Substitutions in a nanobody against spore protease YyaC

The target was the spore protease YyaC from Bacillota, possibly a single domain of it: MPAFKINHAIPDASDQIRNQIINLLSETVSNRPLLVVCIGTDRSTGDSLGPLAGSRLQTLLPDGDCPVYGTLENPVHAVNLADTLQSIQQLYHNPCIIAIDACLGQLNSVGMISVASGPLRPGAGVNKNLPEIGDLHITGIVNVGGFMEYFVLQNTRLSLVMKMAECIAQTLAETLPVFLPAANRKDTRYKPVRFETNYLR

The starting nanobody, numbered sequentially along its chain, was: EVQLVESGGGLVQPGGSLRLSCAASDYTLSDAIVGWYRQAPGKGREFVAAINWDGITHYADSVKGRFTISRDNSKNTVYLQMNSLRAEDTAVYYCAALDQTGPVKLYWGQGTQVTVSS

In silico complex, binder last:
């Protein structure tokens, strides 16, 4: 089972991430309500990837067509994750959840975005004890693991994290409308062919 | 070429003190996260202490209250003051610098031996 990882800065990163998301969601979403849960806080730069992506995605999606949990203003984190999941399950029957979180990794993987099916354990690369979440997950490798781990996470370059968050949010904003009700989207790419008539007015 | 050079190691009796220095050449430490790791014979490398560019520090539980990390940017040097040394502190001590001003880079020194023995 090959892991999908791609550097956010290469020219076609968004296209490759989009294709991977489409592939995984096409097998999973199946008329389920679709929503996004972004994990993290703005207490450290490295842990802010999720809420930065969530806040940006919320502004890019029209009129709340896809619920986004976890923003800079209203973060989802260790203290409230379980309550947030419970609220989601009360509001949505069998939801399909895309989970987003930061992680630490190998030095040559810093700046890469990973997309995989199945749940993630939020903060696993930073020694958090959180419940598993998601039917599919997106993780950003924001810094090196195995070297002063939580100190490094707190001292990660914000500029890198913001670029990665923008990449994730833009890609999701371009991808999710494929799986959302058409009545609530401004997507003109699939308009029906108009029927032509021969009379003059 | 970036080099980190540790100094100040040696033989010391239990309860004694040593001060380690990490000096950089061809690299300015002031913008880096700098840390100390140690490796005892037959064991893996263990985190000891770290300091960021603002002087904020972090310590392993095993050394809290005994070791102090500090930096002197005018000398391009980071120090580890080790007090109340124990036999368990015997190891090779490595300095490491994490540079994030461009692509992330991690530099390691060659190490300095600390031996705590009566």
């Amino acid at each position: 089972m090959p892991a999908f990882k791609i550097n956010h800065a290469i020219p076609d990163a968004s296209d490759q991430i989009r294709n991977q998301i489409i592939n995984l969601l096409s097998e999973t979403v199946s008329n389920r309500p679709l929503l996004v849960v972004c994990i993290g806080t703005d207490r450290s730069t490295g842990d802010s990837l999720g809420p930065l992506a969530g806040s940006r995605l919320q502004t890019l999606l029209p009129d709340g067509d896809c619920p986004v949990y976890g923003t800079l203003e209203n973060p989802v984190h260790a203290v409230n994750l379980a309550d947030t999941l419970q609220s989601i399950q009360q509001l949505y029957h069998n939801p399909c959840i895309i989970a987003i979180d930061a992680c630490l990794g190998q030095l040559n993987s810093v700046g890469m975005i990973s997309v995989a099916s199945g749940p993630l354990r939020p903060g696993a690369g930073v020694n958090k004890n959180l419940p598993e979440i998601g039917d599919l997950h997106i993780t950003g490798i924001v810094n090196v693991g195995g070297f002063m781990e939580y100190f490094v996470l707190q001292n990660t370059r914000l500029s890198l994290v913001m670029k990665m968050a923008e990449c994730i949010a833009q890609t999701l904003a371009e991808t999710l409308p494929v799986f959302l009700p058409a009545a609530n989207r401004k997507d003109t790419r699939y308009k029906p062919v108009r029927f032509e008539t021969n009379y003059l007015r | 070429e970036v080099q980190l050079v540790e100094s100040g190691g040696g033989l010391v009796q239990p309860g004694g003190s040593l001060r380690l220095s990490c000096a950089a050449s061809d690299y300015t430490l002031s913008d880096a996260i700098v840390g100390w790791y140690r490796q005892a014979p037959g064991k893996g490398r263990e985190f000891v202490a770290a300091i960021n560019w603002d002087g904020i520090t972090h310590y392993a539980d095993s050394v809290k209250g005994r070791f102090t990390i500090s930096r002197d940017n005018s000398k391009n040097t980071v120090y580890l003051q080790m007090n109340s040394l124990r036999a368990e502190d015997t190891a090779v001590y490595y300095c490491a610098a994490l540079d994030q001003t461009g692509p992330v880079k991690l530099y390691w020194g060659q190490g300095t031996q600390v031996t705590v023995s009566s």

Every structure and binding outcome here was computed, and none has been checked by experiment.

1. Next to the starting design, our first incumbent, the G35→R + H58→R variant was predicted to bind far worse. G35 in CDR1 had only grazed the target's M148, while H58 in CDR2 had rested against its F151. No reliable pose emerged, so we can only infer that long, charged side chains suited this greasy patch poorly.

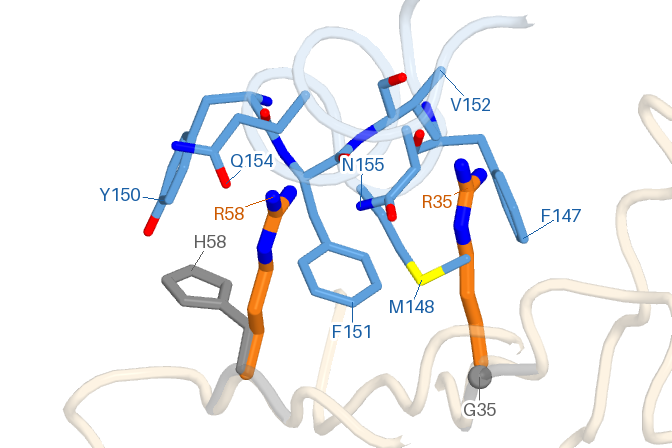
G35→R + H58→R, overlaid on the earlier pose near target M148 and F151, with old side chains gray, new ones orange and target residues blue. The close-ups each come from a single predicted structure, whose polar contacts are dashed; some don't hold up in repeat predictions, and the text doesn't count them.

2. When I33→F + L106→W was set against the incumbent, the predicted advantage went heavily to the incumbent. I33 in CDR1 had lain against the target's F151 and N155, and L106 in CDR3 against its F147. The variant could not be placed with confidence. Both replacements were still hydrophobic, but their rings may have needed more room than was available.

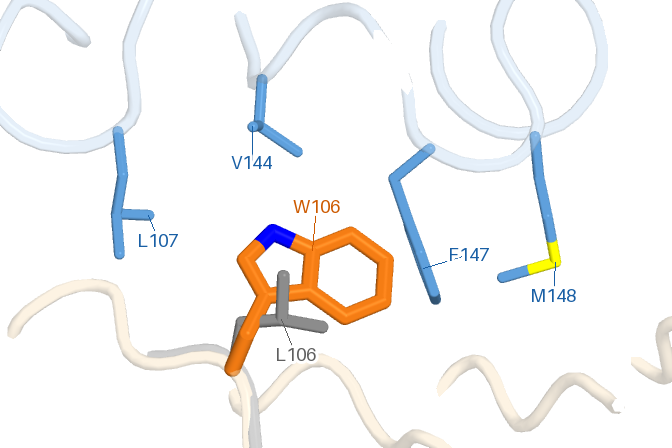
L106→W, overlaid on the earlier pose beside target L107, V144 and F147.

3. Against the target, I33→M + A96→I made for a worse predicted binder. M33 kept the contact with target F151 but lost N155, as did the binder's W53 in CDR2. In CDR3, I96 touched target F147 just as alanine had. The extra bulk found no new partner, and the thinner packing around N155 may explain the decline.

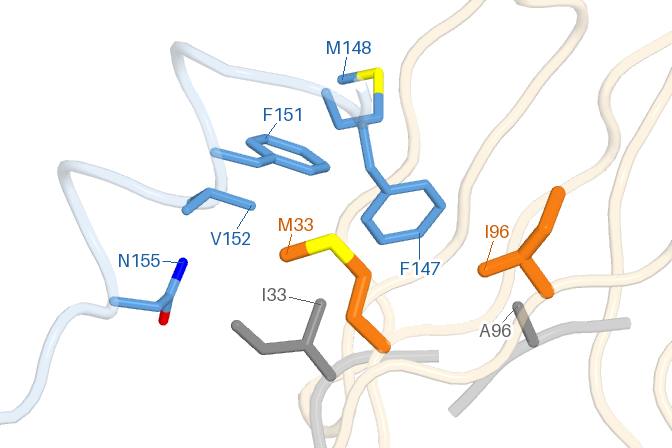
I33→M + A96→I, with target F147, F151 and N155.

4. For the L29→I + Q100→F variant, the computed strength of binding shrank. CDR1 position 29 made no lasting contact either way. Q100 in CDR3, however, had hydrogen-bonded to the target's N143 and to the backbone of its N155. Phenylalanine lay against both but could form neither bond, keeping only a main-chain bond to target R157. The binder's T101 gained a main-chain bond to R157, while its L98 lost target V152. Packing apparently could not replace the glutamine's amide.

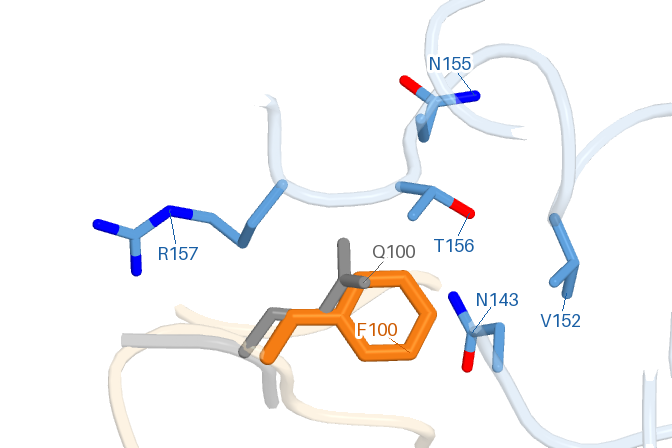
Q100→F among target N143, N155 and R157.

5. The binder bearing H58→L + L106→G was expected to engage the target far less tightly than the incumbent. H58 and L106 had covered the target's F151 and F147, respectively, and the variant had no dependable pose. Glycine removed a hydrophobic side chain and may have loosened CDR3, although the loss of the histidine could also have mattered.

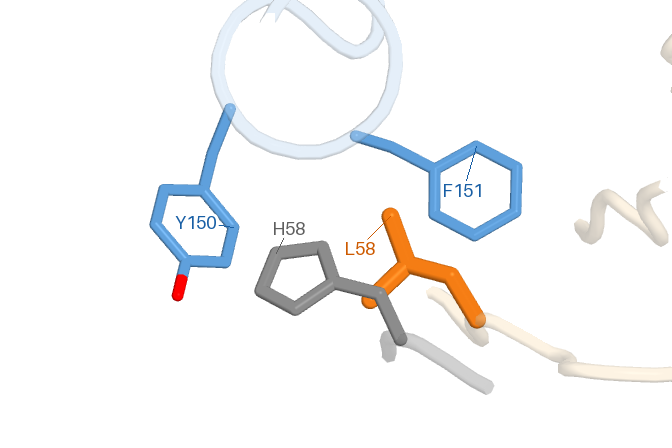
H58→L beside target Y150 and F151.

6. The model said that I51→T + G102→E strengthened the interface. CDR2 position 51 only brushed target F151, before and after. In CDR3, G102 had lacked a steady partner, whereas E102 lay against target L160 and formed a salt bridge with K163. The binder's N52 also gained packing on target N155, and its L106 on target L107. Its Q100 now bonded to the backbone of target R157, replacing the bond from its own backbone. The new charge pair was the likeliest benefit, and both substitutions entered the incumbent.

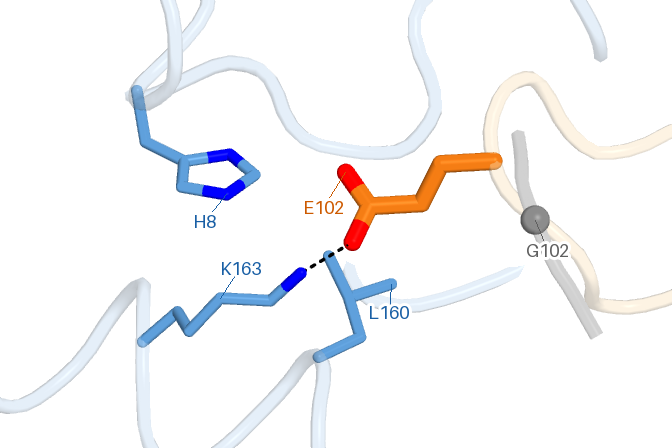
G102→E near target H8, L160 and K163, with the old binder overlaid on the new pose.

7. Beside this new incumbent, the T28→S + Q100→I variant bound far worse in the prediction. CDR1 position 28 had no stable contact in either form. I100 retained only packing against target R157, giving up T156 and the hydrogen bonds to N143 and the backbones of N155 and R157. The binder's L98 and E102 also lost their packing on target V152 and L160. Again, a nonpolar side chain seemed ill-suited to this polar site.

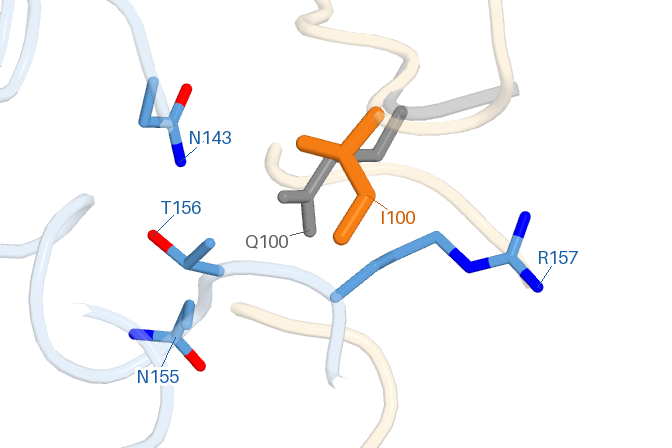
Q100→I with target N143, N155, T156 and R157.

8. Q100→L + V104→Q versus the incumbent ended in a large computed advantage for the incumbent. No trustworthy pose was found. Leucine could not supply the side-chain hydrogen bonds of Q100, while glutamine put a polar group where V104, also in CDR3, had met the target's L107 and V110. Either mismatch might have been responsible.

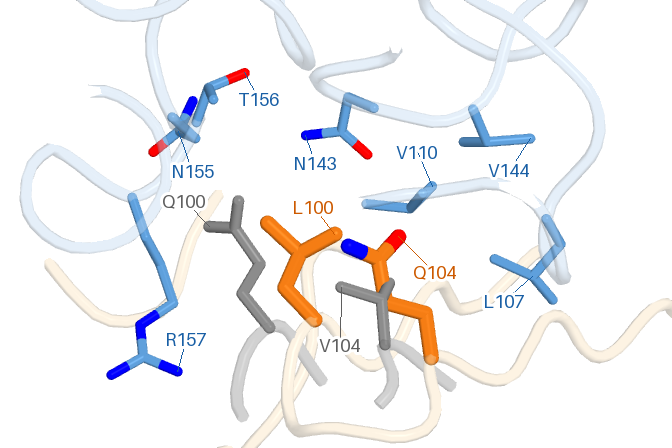
Q100→L + V104→Q, with target L107, V110, N143, N155 and R157.

9. N52→S + V104→W made for a much worse binder in the model. In CDR2, the shorter S52 kept target F151 but lost the packing and hydrogen bond to N155, which the binder's I33 also stopped touching. W104 kept target L107 and V110 and reached N143 and L160, yet the binder's E102 lost both L160 and its salt bridge to K163. The tryptophan may have gained its contacts by crowding out a useful neighbor.

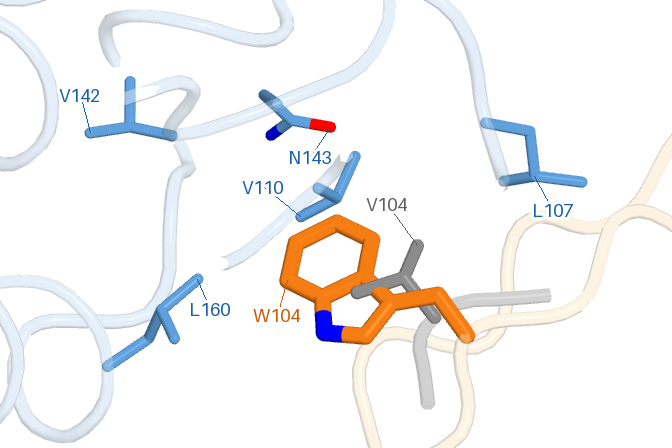
V104→W among target L107, V110, N143 and L160.

10. With W53→H + Q100→T, the predicted strength of binding fell sharply. H53 hydrogen-bonded to target N155, where tryptophan had packed, but the binder's N52 lost its hold on that residue. T100 touched N155 and bonded to its backbone, yet no longer reached N143, T156 or R157. The binder's I56 gained target F151, while its F47 lost target M148. Polarity alone appeared insufficient at position 100, where glutamine's length probably mattered too.

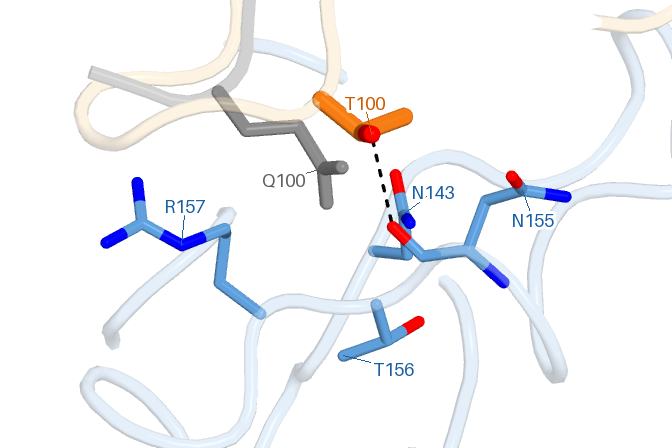
Q100→T beside target N143, N155, T156 and R157.

11. The binder carrying E102→N + L106→Y was modeled as engaging the target much less tightly than the incumbent. Neutral, shorter N102 had no steady partner, forfeiting target L160 and the salt bridge to K163. Y106 kept target L107 and F147 and added V144. That extra contact did not rescue the pair, and the ring may itself have been a poor fit.

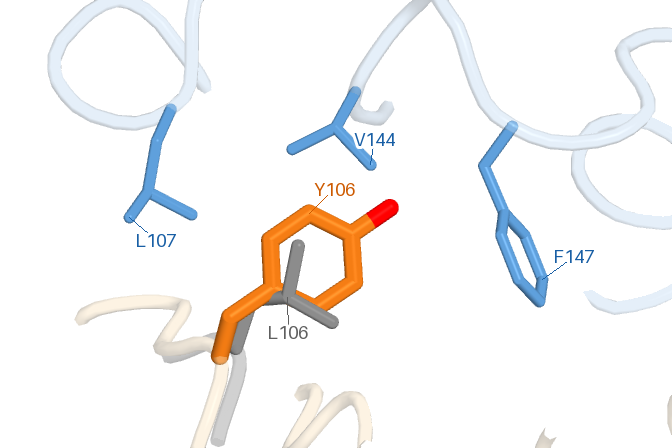
L106→Y with target L107, V144 and F147.

12. According to the model, I33→A + T51→S greatly weakened the interface, and the pose was left uncertain. T51 had hardly touched target F151, whereas I33 had sat against both F151 and N155. Trimming the isoleucine was therefore the more plausible cause, though an effect of serine on CDR2 could not be excluded.

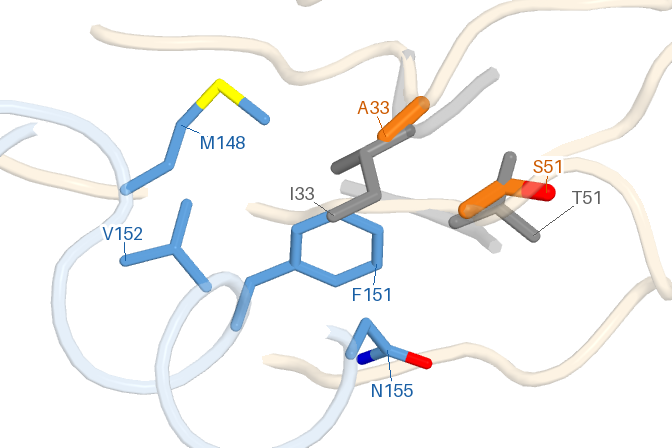
I33→A + T51→S near target M148, F151, V152 and N155.

13. Compared with the incumbent, the L98→I + E102→K variant was predicted to bind worse. In CDR3, I98 kept target V144 and V152 and added F147. K102 replaced the salt bridge with a positive charge close to target K163, probably a repulsive arrangement. Target M148 also lost the binder's Y37 and A50 as packing partners and gained H58. The decline was milder than with E102→N + L106→Y, so the missing bridge was probably not the whole story there.

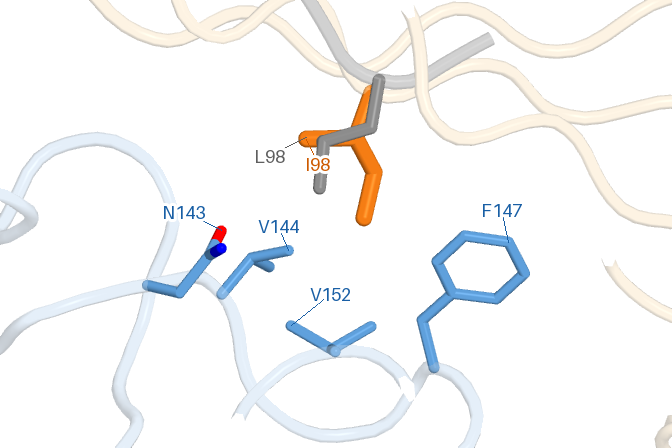
L98→I among target V144, F147 and V152.

14. Between I56→M + L106→I and the incumbent, the predicted advantage went to the variant. In CDR2, I56 had only skimmed target F151, while the longer, flexible methionine settled against it. I106 kept leucine's partners, target L107 and F147. The binder's F47 and H58 gained contact with target E149, H58 adding a hydrogen bond, although its Y37 lost packing on target M148. Fuller coverage around F151 and E149 may explain the gain, and both substitutions were carried forward.

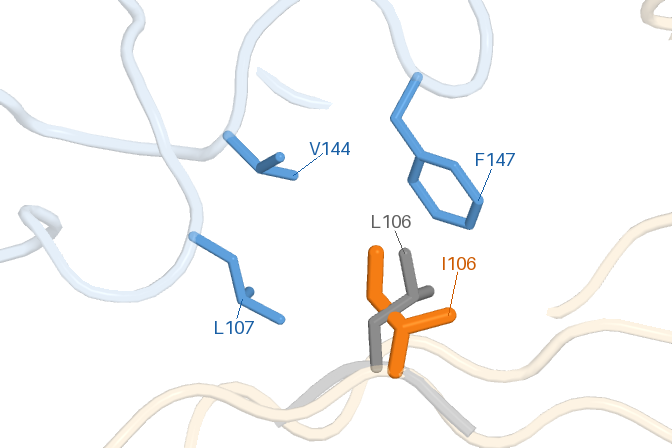
L106→I beside target L107, V144 and F147.

15. Relative to that incumbent, M56→G + V104→N made for a worse predicted binder. G56 scarcely reached target F151, and polar N104 kept target V110 but lost L107. Each substitution gave up a hydrophobic contact, and either could have contributed.

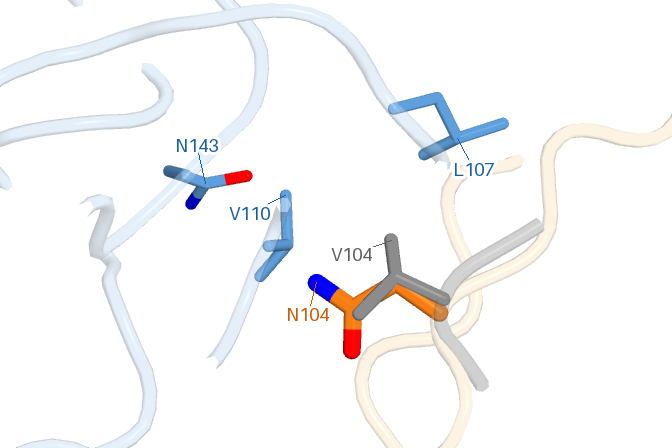
V104→N with target L107, V110 and N143.

The best design overall was variant 14, carrying I51→T + I56→M + G102→E + L106→I. It was predicted to bind far better than the start, with moderate confidence in its interface. Its sequence was: EVQLVESGGGLVQPGGSLRLSCAASDYTLSDAIVGWYRQAPGKGREFVAATNWDGMTHYADSVKGRFTISRDNSKNTVYLQMNSLRAEDTAVYYCAALDQTEPVKIYWGQGTQVTVSS

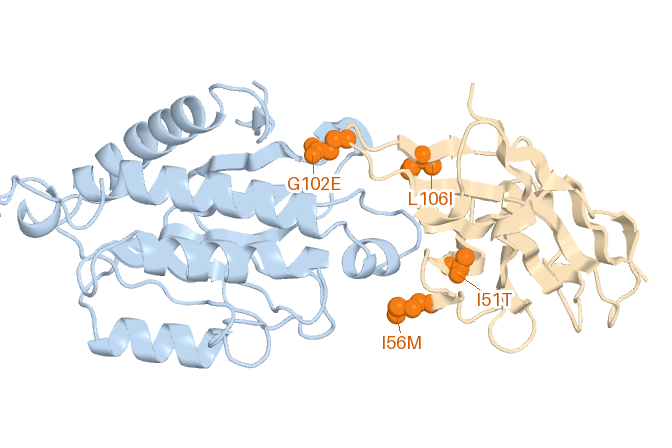
The final complex, with the target pale blue, the binder pale orange and the side chains that differ from the start as orange spheres.

What, then, did this target want? Because substitutions came in pairs, each preference remains an inference. The predictions favored hydrophobic cover for the target's F147, M148 and F151, supplied by the binder's framework residues Y37, F47 and W108 together with I33, A50, M56 and A96. They also favored modest aliphatic side chains in CDR3: L98 against target V144 and V152, V104 against L107 and V110, and I106 against L107 and F147.

Among polar contacts, they favored binder Q100 bonding to target N143 and the backbones of N155 and R157, N52 and W53 holding target N155, H58 bonding to target E149, and an acidic residue at 102 facing target K163. They went against variants with large rings at binder positions 33, 104 or 106, drastic trimming at 33, 56 or 106, arginines at 35 and 58, polar residues at 104, a neutral or positive residue in place of E102, or any of the replacements tried for Q100.